The site on this RNA polymerase sigma-70 region 2 domain-containing protein from Bacteroidota posed a problem of mixed chemistry. A binder had to cover a hydrophobic patch on the target's helices while accommodating acidic side chains at one end and basic ones at the other. None of the binders described here was made or assayed; their structures and binding effects are predictions.

Target sequence: MSFIKLYPLSVKRLSDEEIVAGLRKRDNRVLQYIYKNSFTPVKQLILHNGGSETDAEDIFQEALIVVFKKLRDEPDFKLNAAFSTYIYSIARLLWLKHLRQIKKIEIDPLNRDMEERIEFEEPSPVEDKDLRMAIYQRTLLKIPEDCQKILQLTAQDLSSSEIAEQLGFRSEGYVRKRRHFCKEYLVNKIKDDPDYQAMFTD

Starting minibinder, 73 residues: NRLSYMEFLAKFLSAWMQLDRKIDEIRNSDDDSDEAEELLRELERAMERAEEDYRRERRRYRRERERERRRRR

This is the structural model for those sequences.
Amino acid sequence: MSFIKLYPLSVKRLSDEEIVAGLRKRDNRVLQYIYKNSFTPVKQLILHNGGSETDAEDIFQEALIVVFKKLRDEPDFKLNAAFSTYIYSIARLLWLKHLRQIKKIEIDPLNRDMEERIEFEEPSPVEDKDLRMAIYQRTLLKIPEDCQKILQLTAQDLSSSEIAEQLGFRSEGYVRKRRHFCKEYLVNKIKDDPDYQAMFTD
Amino acid sequence: NRLSYMEFLAKFLSAWMQLDRKIDEIRNSDDDSDEAEELLRELERAMERAEEDYRRERRRYRRERERERRRRR
């Protein structure tokens, strides 16, 4: 499992009410939050059901516009499920519609009976990569602040000497030793995560 | 997904929503002056240009992804 990758990520979670209010205000920070935190289940759904990652990105964009128009046009509309669940179900319907349109255009007589019985394969709850990233993100906030900085810079491919210089540590040797400790500490904290433990049980 | 394409999608949606708000405010106002109608038309044209730019960039991105997929062969 790769614990250290790319960018520092925002880990503050928004409530469903904050997301809806932010969408109604057209708040760009809420939009970015939605793209970062609600896309993965949609991506897995599309990938499992004949789509590409680009298809998943396009379907998610379409779903978000649908949700926004609903919230704009119905000021009193209230979610009766989590926001991620709501946008997922819209994306699912949009992709199903897309699949029906493809089959309609590319009709094969031998496959006609199958067109009427489109079966969605629901992905496993969170693909392994995306679950590991979610666990990593929330666990990163639970380790010491210097560890957070060291590991984030390591993910940017900075050497121990560059990290020491940027963060004001006394030597690259200290950074190398501290980074090793930080990595082990993070791994142990990840192993304490209930979702991580669930990956190994039925 | 957290790459430049997703950032492009988010930026487009943000800009689209801002234009949508201004258009909605004018359409729902009681202001039917020539100035309001002119502003509405200009905002609607800006929306059309933004949507056209979005579709053009999306087509470019999809072509790049197809070329990358083909090169793996």
């Amino acid at each position: 499992m790769s614990f250290i990758k790319l960018y520092p990520l925002s880990v503050k979670r928004l409530s469903d009410e904050e997301i809806v209010a932010g969408l109604r205000k057209r708040d760009n920070r809420v939009l970015q939050y939605i793209y970062k935190n609600s896309f993965t289940p949609v991506k897995q759904l599309i990938l499992h059901n004949g789509g590409s990652e680009t298809d998943a990105e396009d379907i998610f964009q379409e779903a978000l516009i649908v949700v926004f128009k609903k919230l704009r046009d119905e000021p009193d509309f209230k979610l009766n499920a989590a926001f991620s669940t709501y946008i997922y179900s819209i994306a699912r319907l949009l992709w199903l519609k897309h699949l029906r349109q493809i089959k309609k255009i590319e009709i094969d007589p031998l496959n006609r009976d199958m067109e009427e019985r489109i079966e969605f394969e629901e992905p496993s709850p969170v693909e392994d990569k995306d679950l590991r990233m979610a666990i990593y993100q929330r666990t990163l906030l639970k380790i010491p602040e210097d560890c957070q900085k060291i590991l984030q810079l390591t993910a940017q491919d900075l050497s121990s000497s560059e990290i020491a210089e940027q963060l004001g540590f006394r030597s690259e040797g200290y950074v190398r030793k501290r980074r090793h400790f930080c990595k082990e500490y993070l791994v142990n904290k990840i192993k304490d995560d209930p979702d991580y433990q669930a990956m190994f049980t039925d | 997904n957290r790459l430049s394409y997703m950032e492009f999608l988010a930026k487009f949606l943000s800009a689209w929503m801002q234009l949508d708000r201004k258009i909605d405010e004018i359409r729902n106002s009681d202001d039917d002056s020539d100035e309001a109608e002119e502003l509405l038309r200009e905002l609607e044209r800006a929306m059309e240009r933004a949507e056209e730019d979005y579709r053009r960039e999306r087509r470019r991105y999809r072509r790049e992804r197809e070329r990358e997929r083909r090169r793996r062969r």

In the starting model, the binder's first helix laid Met6, Leu9, Ala10, Leu13, Trp16 and Met17 across a surface that included target Leu31, Tyr35, Phe39, Leu64, Ile65 and Phe68. Binder Asp20 paired with target Arg26 and Arg72, while arginines of the second helix faced target Glu53, Asp55 and Asp58. Each step was made from and compared with the reference, meaning the best design up to that point.

The first step, binder Arg2 to Leu, was predicted to weaken binding. Arg2, at the start of the first helix, had no persistent target contact, and the variant could not be placed reliably, so contacts did not explain the loss. A positive charge near the acidic end of the site may have been useful. The starting design remained the reference.

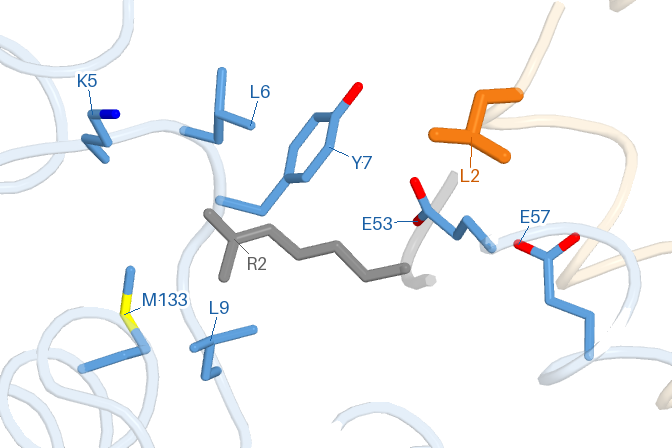
Arg2 to Leu, overlaid on the earlier pose, with the old side chain in gray, the new one in orange and target residues, including Glu53 and Glu57, in blue. In every panel, a dashed line is a polar contact in that particular model; a bond that most other predictions lack is treated as absent in the text.

Binder Leu9 to Gln and Ile26 to Val together were predicted to strengthen binding, and both entered the reference. Leu9 had rested against target Tyr35, Glu57 and Gln61. Gln9 stayed against Glu57 and Gln61 and formed hydrogen bonds to Asp58 and the Glu57 backbone, suggesting that an amide suited this polar edge. Binder Tyr54 gained a hydrogen bond to target Gln61, although some hydrophobic packing and the salt bridge from binder Arg65 to target Glu53 disappeared. Position 26 stayed off the interface, making Gln9 the likelier contributor, but neither mutation was examined alone.

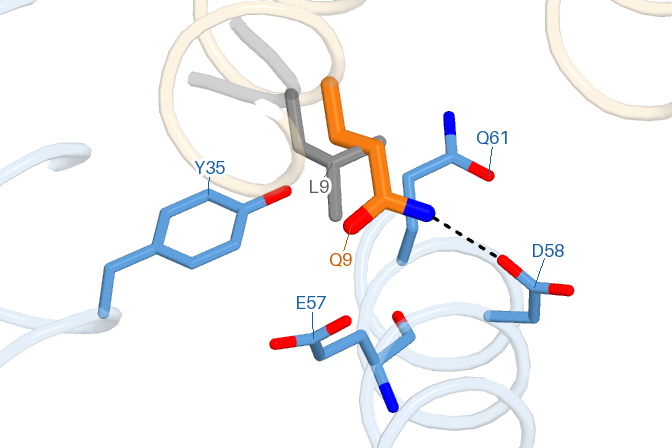
Leu9 to Gln beside target Tyr35, Glu57, Asp58 and Gln61.

Combining binder Tyr5 to Ser with Gln9 to Asp was predicted to weaken binding greatly. Both original residues had lain against target Glu57 and hydrogen-bonded to Asp58, whereas the variant had no dependable binding mode. Serine probably lacked the reach of tyrosine, and aspartate would have replaced a hydrogen-bond donor with a negative charge beside the target's carboxylates. These effects could not be separated, and both mutations were dropped.

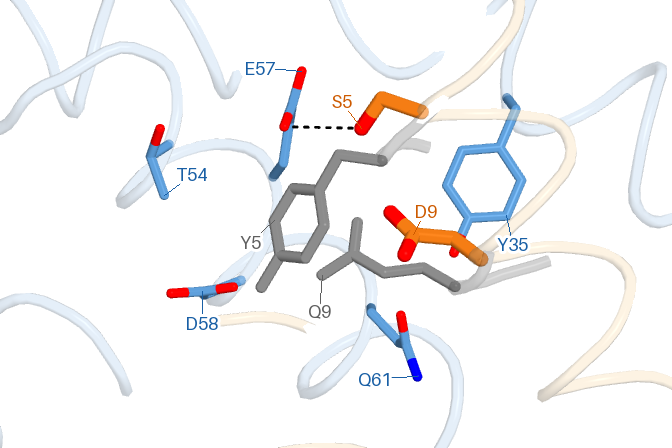
Tyr5 to Ser and Gln9 to Asp with target Tyr35, Thr54, Glu57, Asp58 and Gln61.

The next pair, binder Arg2 to Phe and Arg62 to Phe, was also predicted to weaken binding greatly and was discarded. Arg2 still lacked a stable partner, but Arg62, on the second helix, had touched target Thr54 and formed salt bridges with Asp55 and Asp58. The variant's position on the target was uncertain. Exchanging cations for aromatic rings plausibly removed attraction to the acidic patch.

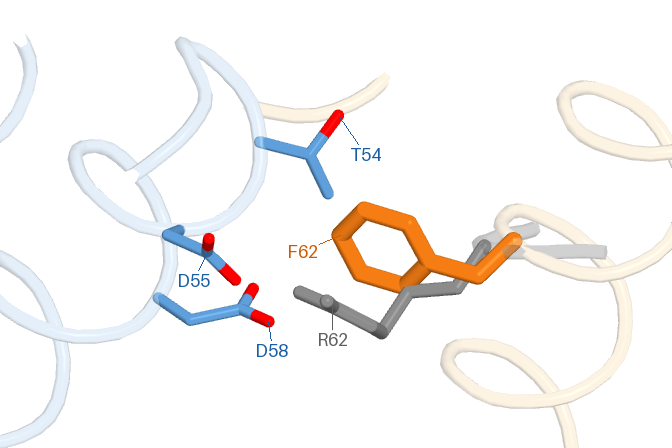
Arg62 to Phe, superimposed on the earlier pose, with target Thr54, Asp55 and Asp58.

With binder Leu3 to Ile and Glu52 to Arg, predicted binding was essentially unchanged. Neither position, in the first and second helix respectively, engaged the target before or after. Binder Arg21 came close to the like charge of target Arg26 with no evident net cost, and the reference stood.

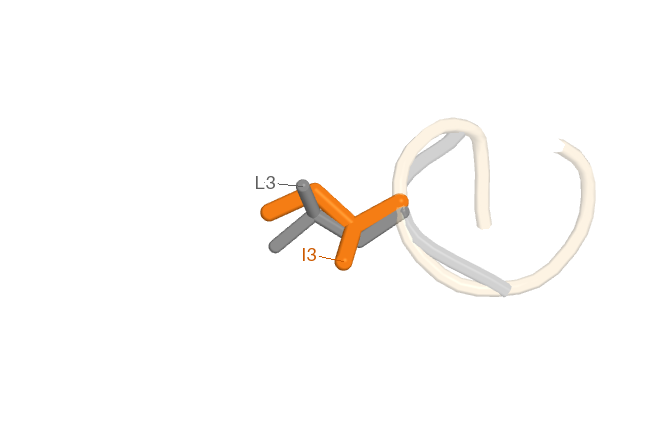
Leu3 to Ile, with no target residue near enough to be drawn.

Mutating binder Ala10 to Gln was predicted to strengthen binding, and this variant became the reference. Both side chains lay against target Tyr35, and no new contact accounted for the gain. One possibility was that the longer side chain covered the aromatic ring more fully while its polar tip remained solvated.

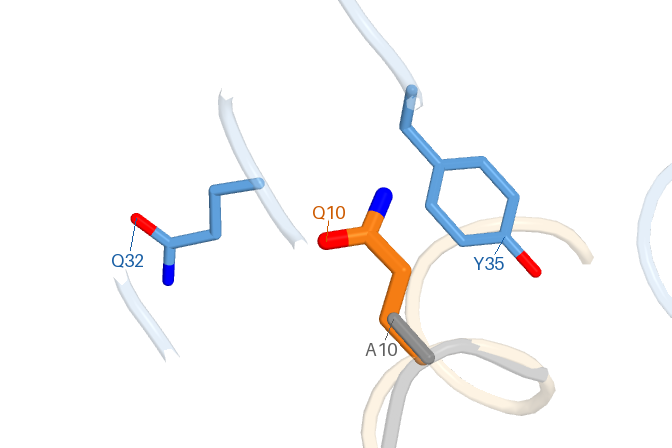
Ala10 to Gln next to target Gln32 and Tyr35.

Binder Arg69 to Glu made little difference to predicted binding and was not retained. This position, late in the second helix, held no lasting target contact with either charge. Binder Arg2 had by now formed a salt bridge with target Glu53 in the reference. The variant lacked it, which suggested that this bridge contributed little.

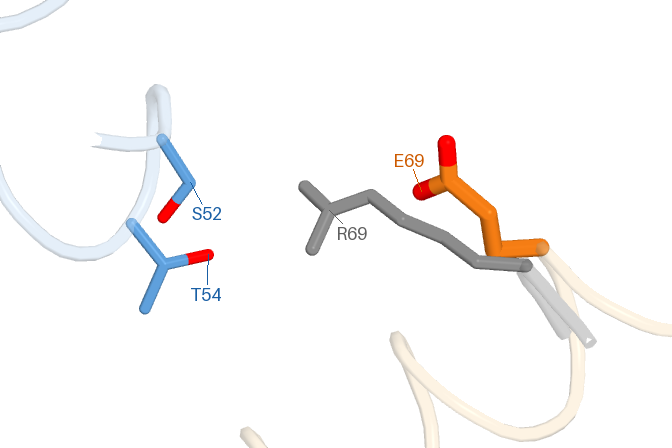
Arg69 to Glu with target Ser52 and Thr54.

Changing binder Leu13 to Tyr was predicted to weaken binding severely. Leu13 had occupied the middle of the hydrophobic patch, against target Leu31, Leu64 and Ile65. Tyrosine kept those neighbours and added a hydrogen bond to the Leu64 backbone, but binder Met17 lost contact with target Phe68, and the Arg2 bridge was absent. The rigid ring and its hydroxyl probably fitted poorly here, at a cost that the hydrogen bond could not repay. The reference kept leucine.

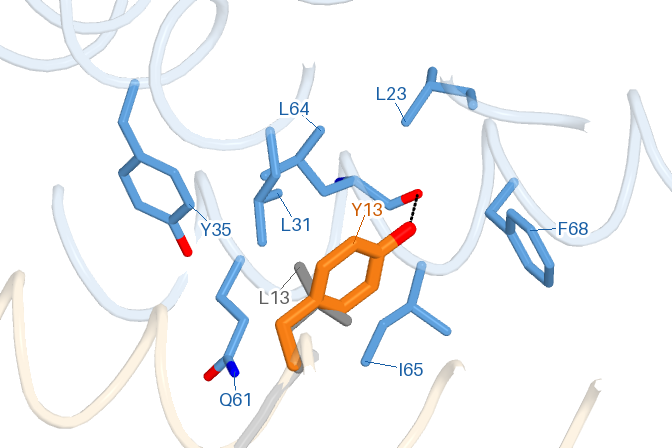
Leu13 to Tyr among target residues including Leu31, Leu64, Ile65 and Phe68.

A step pairing binder Asp24 to His with Tyr54 to Gln was predicted to weaken binding and was set aside. Asp24 had only grazed target Arg26, whereas His24 leaned on Arg72. Gln54 preserved the tyrosine's packing and hydrogen bond with target Gln61. Elsewhere, the first helix gained packing against target Gln32 and Gln61, but lost the Arg2 bridge and the packing of Tyr5 against target Asp58. These mixed changes gave no clear cause, although losing either an acid near the basic end or a broad aromatic surface might have mattered.

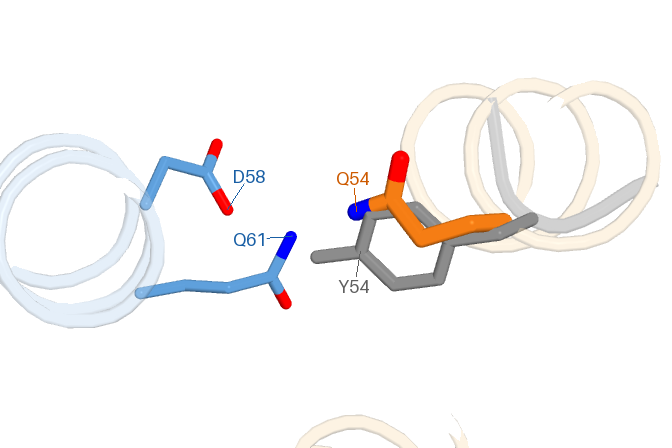
Tyr54 to Gln alongside target Asp58 and Gln61.

Binder Arg62 to Lys left predicted binding about level, so arginine stayed. Lysine maintained the contact with target Thr54 and the salt bridge to Asp58, but not the bridge to Asp55. Binder Arg2 and Arg58 also lost their contacts. A positive charge at position 62 therefore seemed more relevant than the exact network of ion pairs.

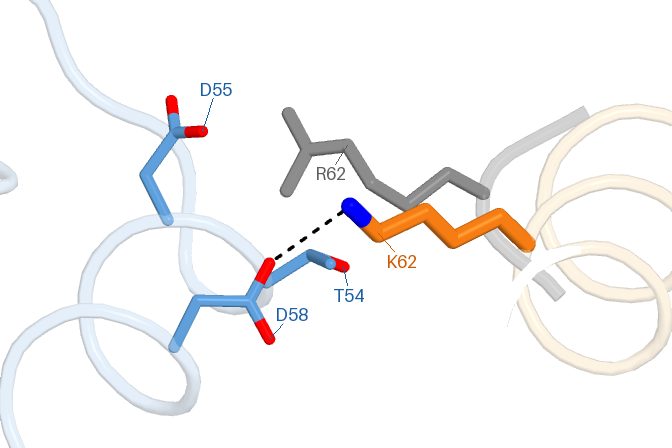
Arg62 to Lys facing target Thr54, Asp55 and Asp58.

When binder Glu52 to Arg was combined with Asp53 to Ser, the predicted effect was again neutral, and neither mutation was kept. Both second-helix positions remained out of steady contact with the target. Binder Gln9 gained a backbone hydrogen bond with target Gln61 as the Arg2 bridge lapsed. Making the binder more positive away from the interface apparently offered little.

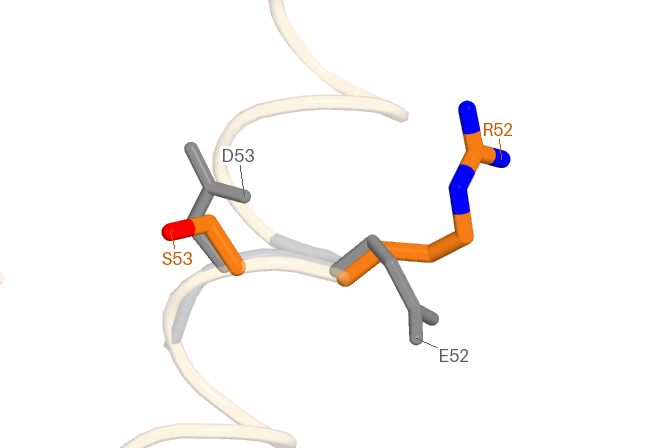
Glu52 to Arg and Asp53 to Ser, with no target residue within drawing distance.

The mutation of binder Met6 to Pro was predicted to weaken binding and was not adopted. Methionine had reached target Tyr35, Phe39 and Glu57, none of which proline engaged. Neighbouring binder Tyr5 also lost its packing against Glu57, and contacts gained further along the helix evidently did not compensate. Proline is short and lacks a backbone amide hydrogen, so it may have both uncovered the aromatic patch and disturbed the helix.

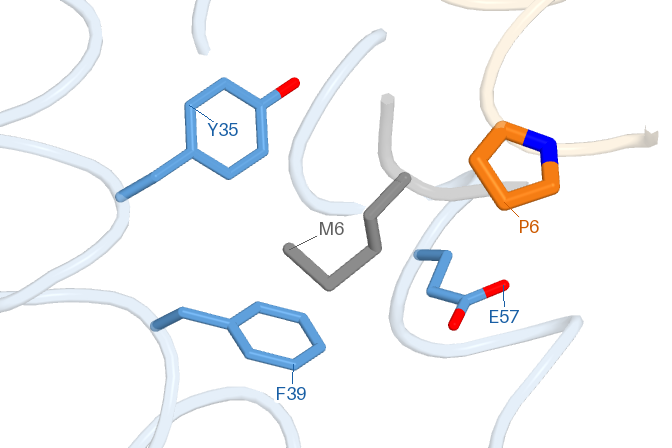
Met6 to Pro with target Tyr35, Phe39 and Glu57.

Binder Phe12 to Asp was likewise predicted to weaken binding. Phenylalanine had made only marginal contact with target Gln61, and aspartate formed a hydrogen bond to it, so the contacts did not account for the result. Aspartate's low helix propensity, or lost packing within the binder, could have been responsible. Phe12 was retained.

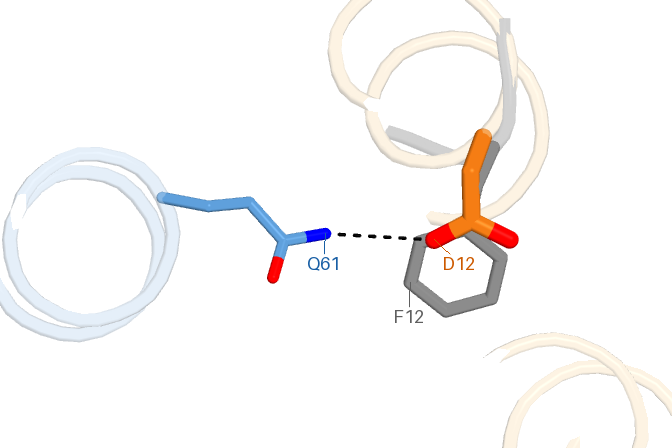
Phe12 to Asp beside target Gln61.

Introduced together, binder Met6 to Tyr and Gln9 to Ala were predicted to weaken binding sharply, leaving the reference as it was. No reliable bound arrangement emerged. Alanine could not have supplied the glutamine's hydrogen bond to target Asp58, and tyrosine may have been too bulky where methionine had fitted against target Tyr35 and Phe39. Either mutation, or both, could have caused the loss.

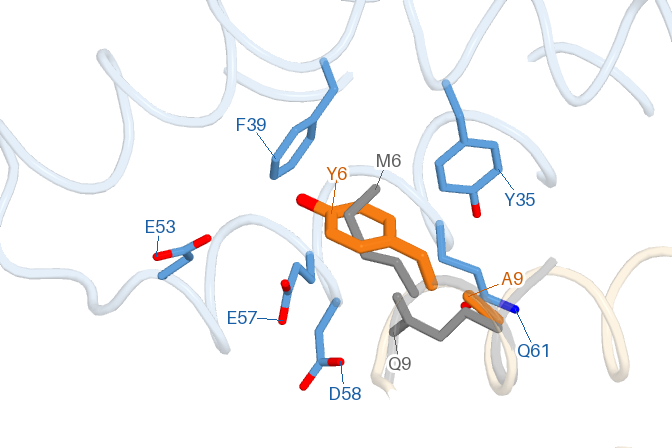
Met6 to Tyr and Gln9 to Ala, overlaid on the earlier pose, with target residues including Tyr35, Phe39, Glu57 and Asp58.

Binder Gln10 to Arg with Leu13 to Met was predicted to strengthen binding, and both were carried forward. Where Gln10 had touched only target Tyr35, Arg10 also reached Leu31 and Gln32. Met13 kept the leucine's partners and added target Phe68, consistent with a flexible nonpolar chain fitting where tyrosine had been disfavoured. Binder Met17 regained contact with target Leu31 and made a backbone hydrogen bond with Arg26, and binder Tyr61 met target Thr54. Losses included the hydrogen bond from binder Tyr54 to target Gln61. Fuller coverage of the hydrophobic patch was a plausible explanation, though the credit could not be divided between the mutations.

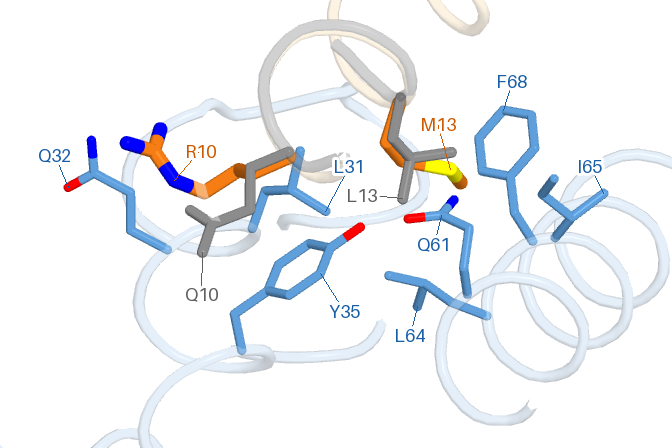
Gln10 to Arg and Leu13 to Met with target residues including Leu31, Gln32, Tyr35, Leu64, Ile65 and Phe68.

This variant was the best overall and was predicted to bind far more strongly than the starting design. Its net mutations were Leu9 to Gln, Ala10 to Arg, Leu13 to Met and Ile26 to Val.

Final sequence: NRLSYMEFQRKFMSAWMQLDRKIDEVRNSDDDSDEAEELLRELERAMERAEEDYRRERRRYRRERERERRRRR

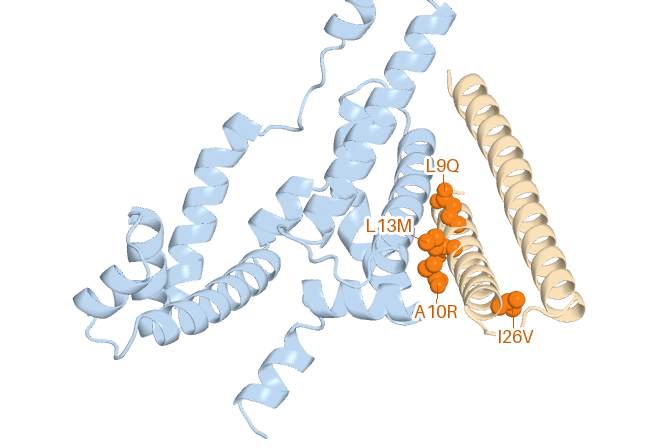
The final complex, with the target in pale blue, the binder in pale orange and side chains that differ from the start as orange spheres.

The predictions favoured a first helix with flexible nonpolar side chains at binder positions 6 and 13, facing target Tyr35 and Phe39 and the patch around Leu31 and Phe68, respectively. They also favoured a long side chain at position 10 over target Tyr35. Toward the acidic end, the preferred designs carried neutral hydrogen-bond donors at positions 5 and 9 and a cation at 62, where arginine and lysine performed similarly. Binder Trp16 and Met17 covered the rest of the hydrophobic patch and Asp20 paired with the target's arginines, although these residues were never varied. The predictions disfavoured tyrosine at 13, proline at 6, aspartate at 12 and leucine at 2. On the less direct evidence of paired mutations, they also argued against small or acidic replacements for the donors at 5 and 9, and against aromatic rings at 6 or in place of the arginines near the acidic patch.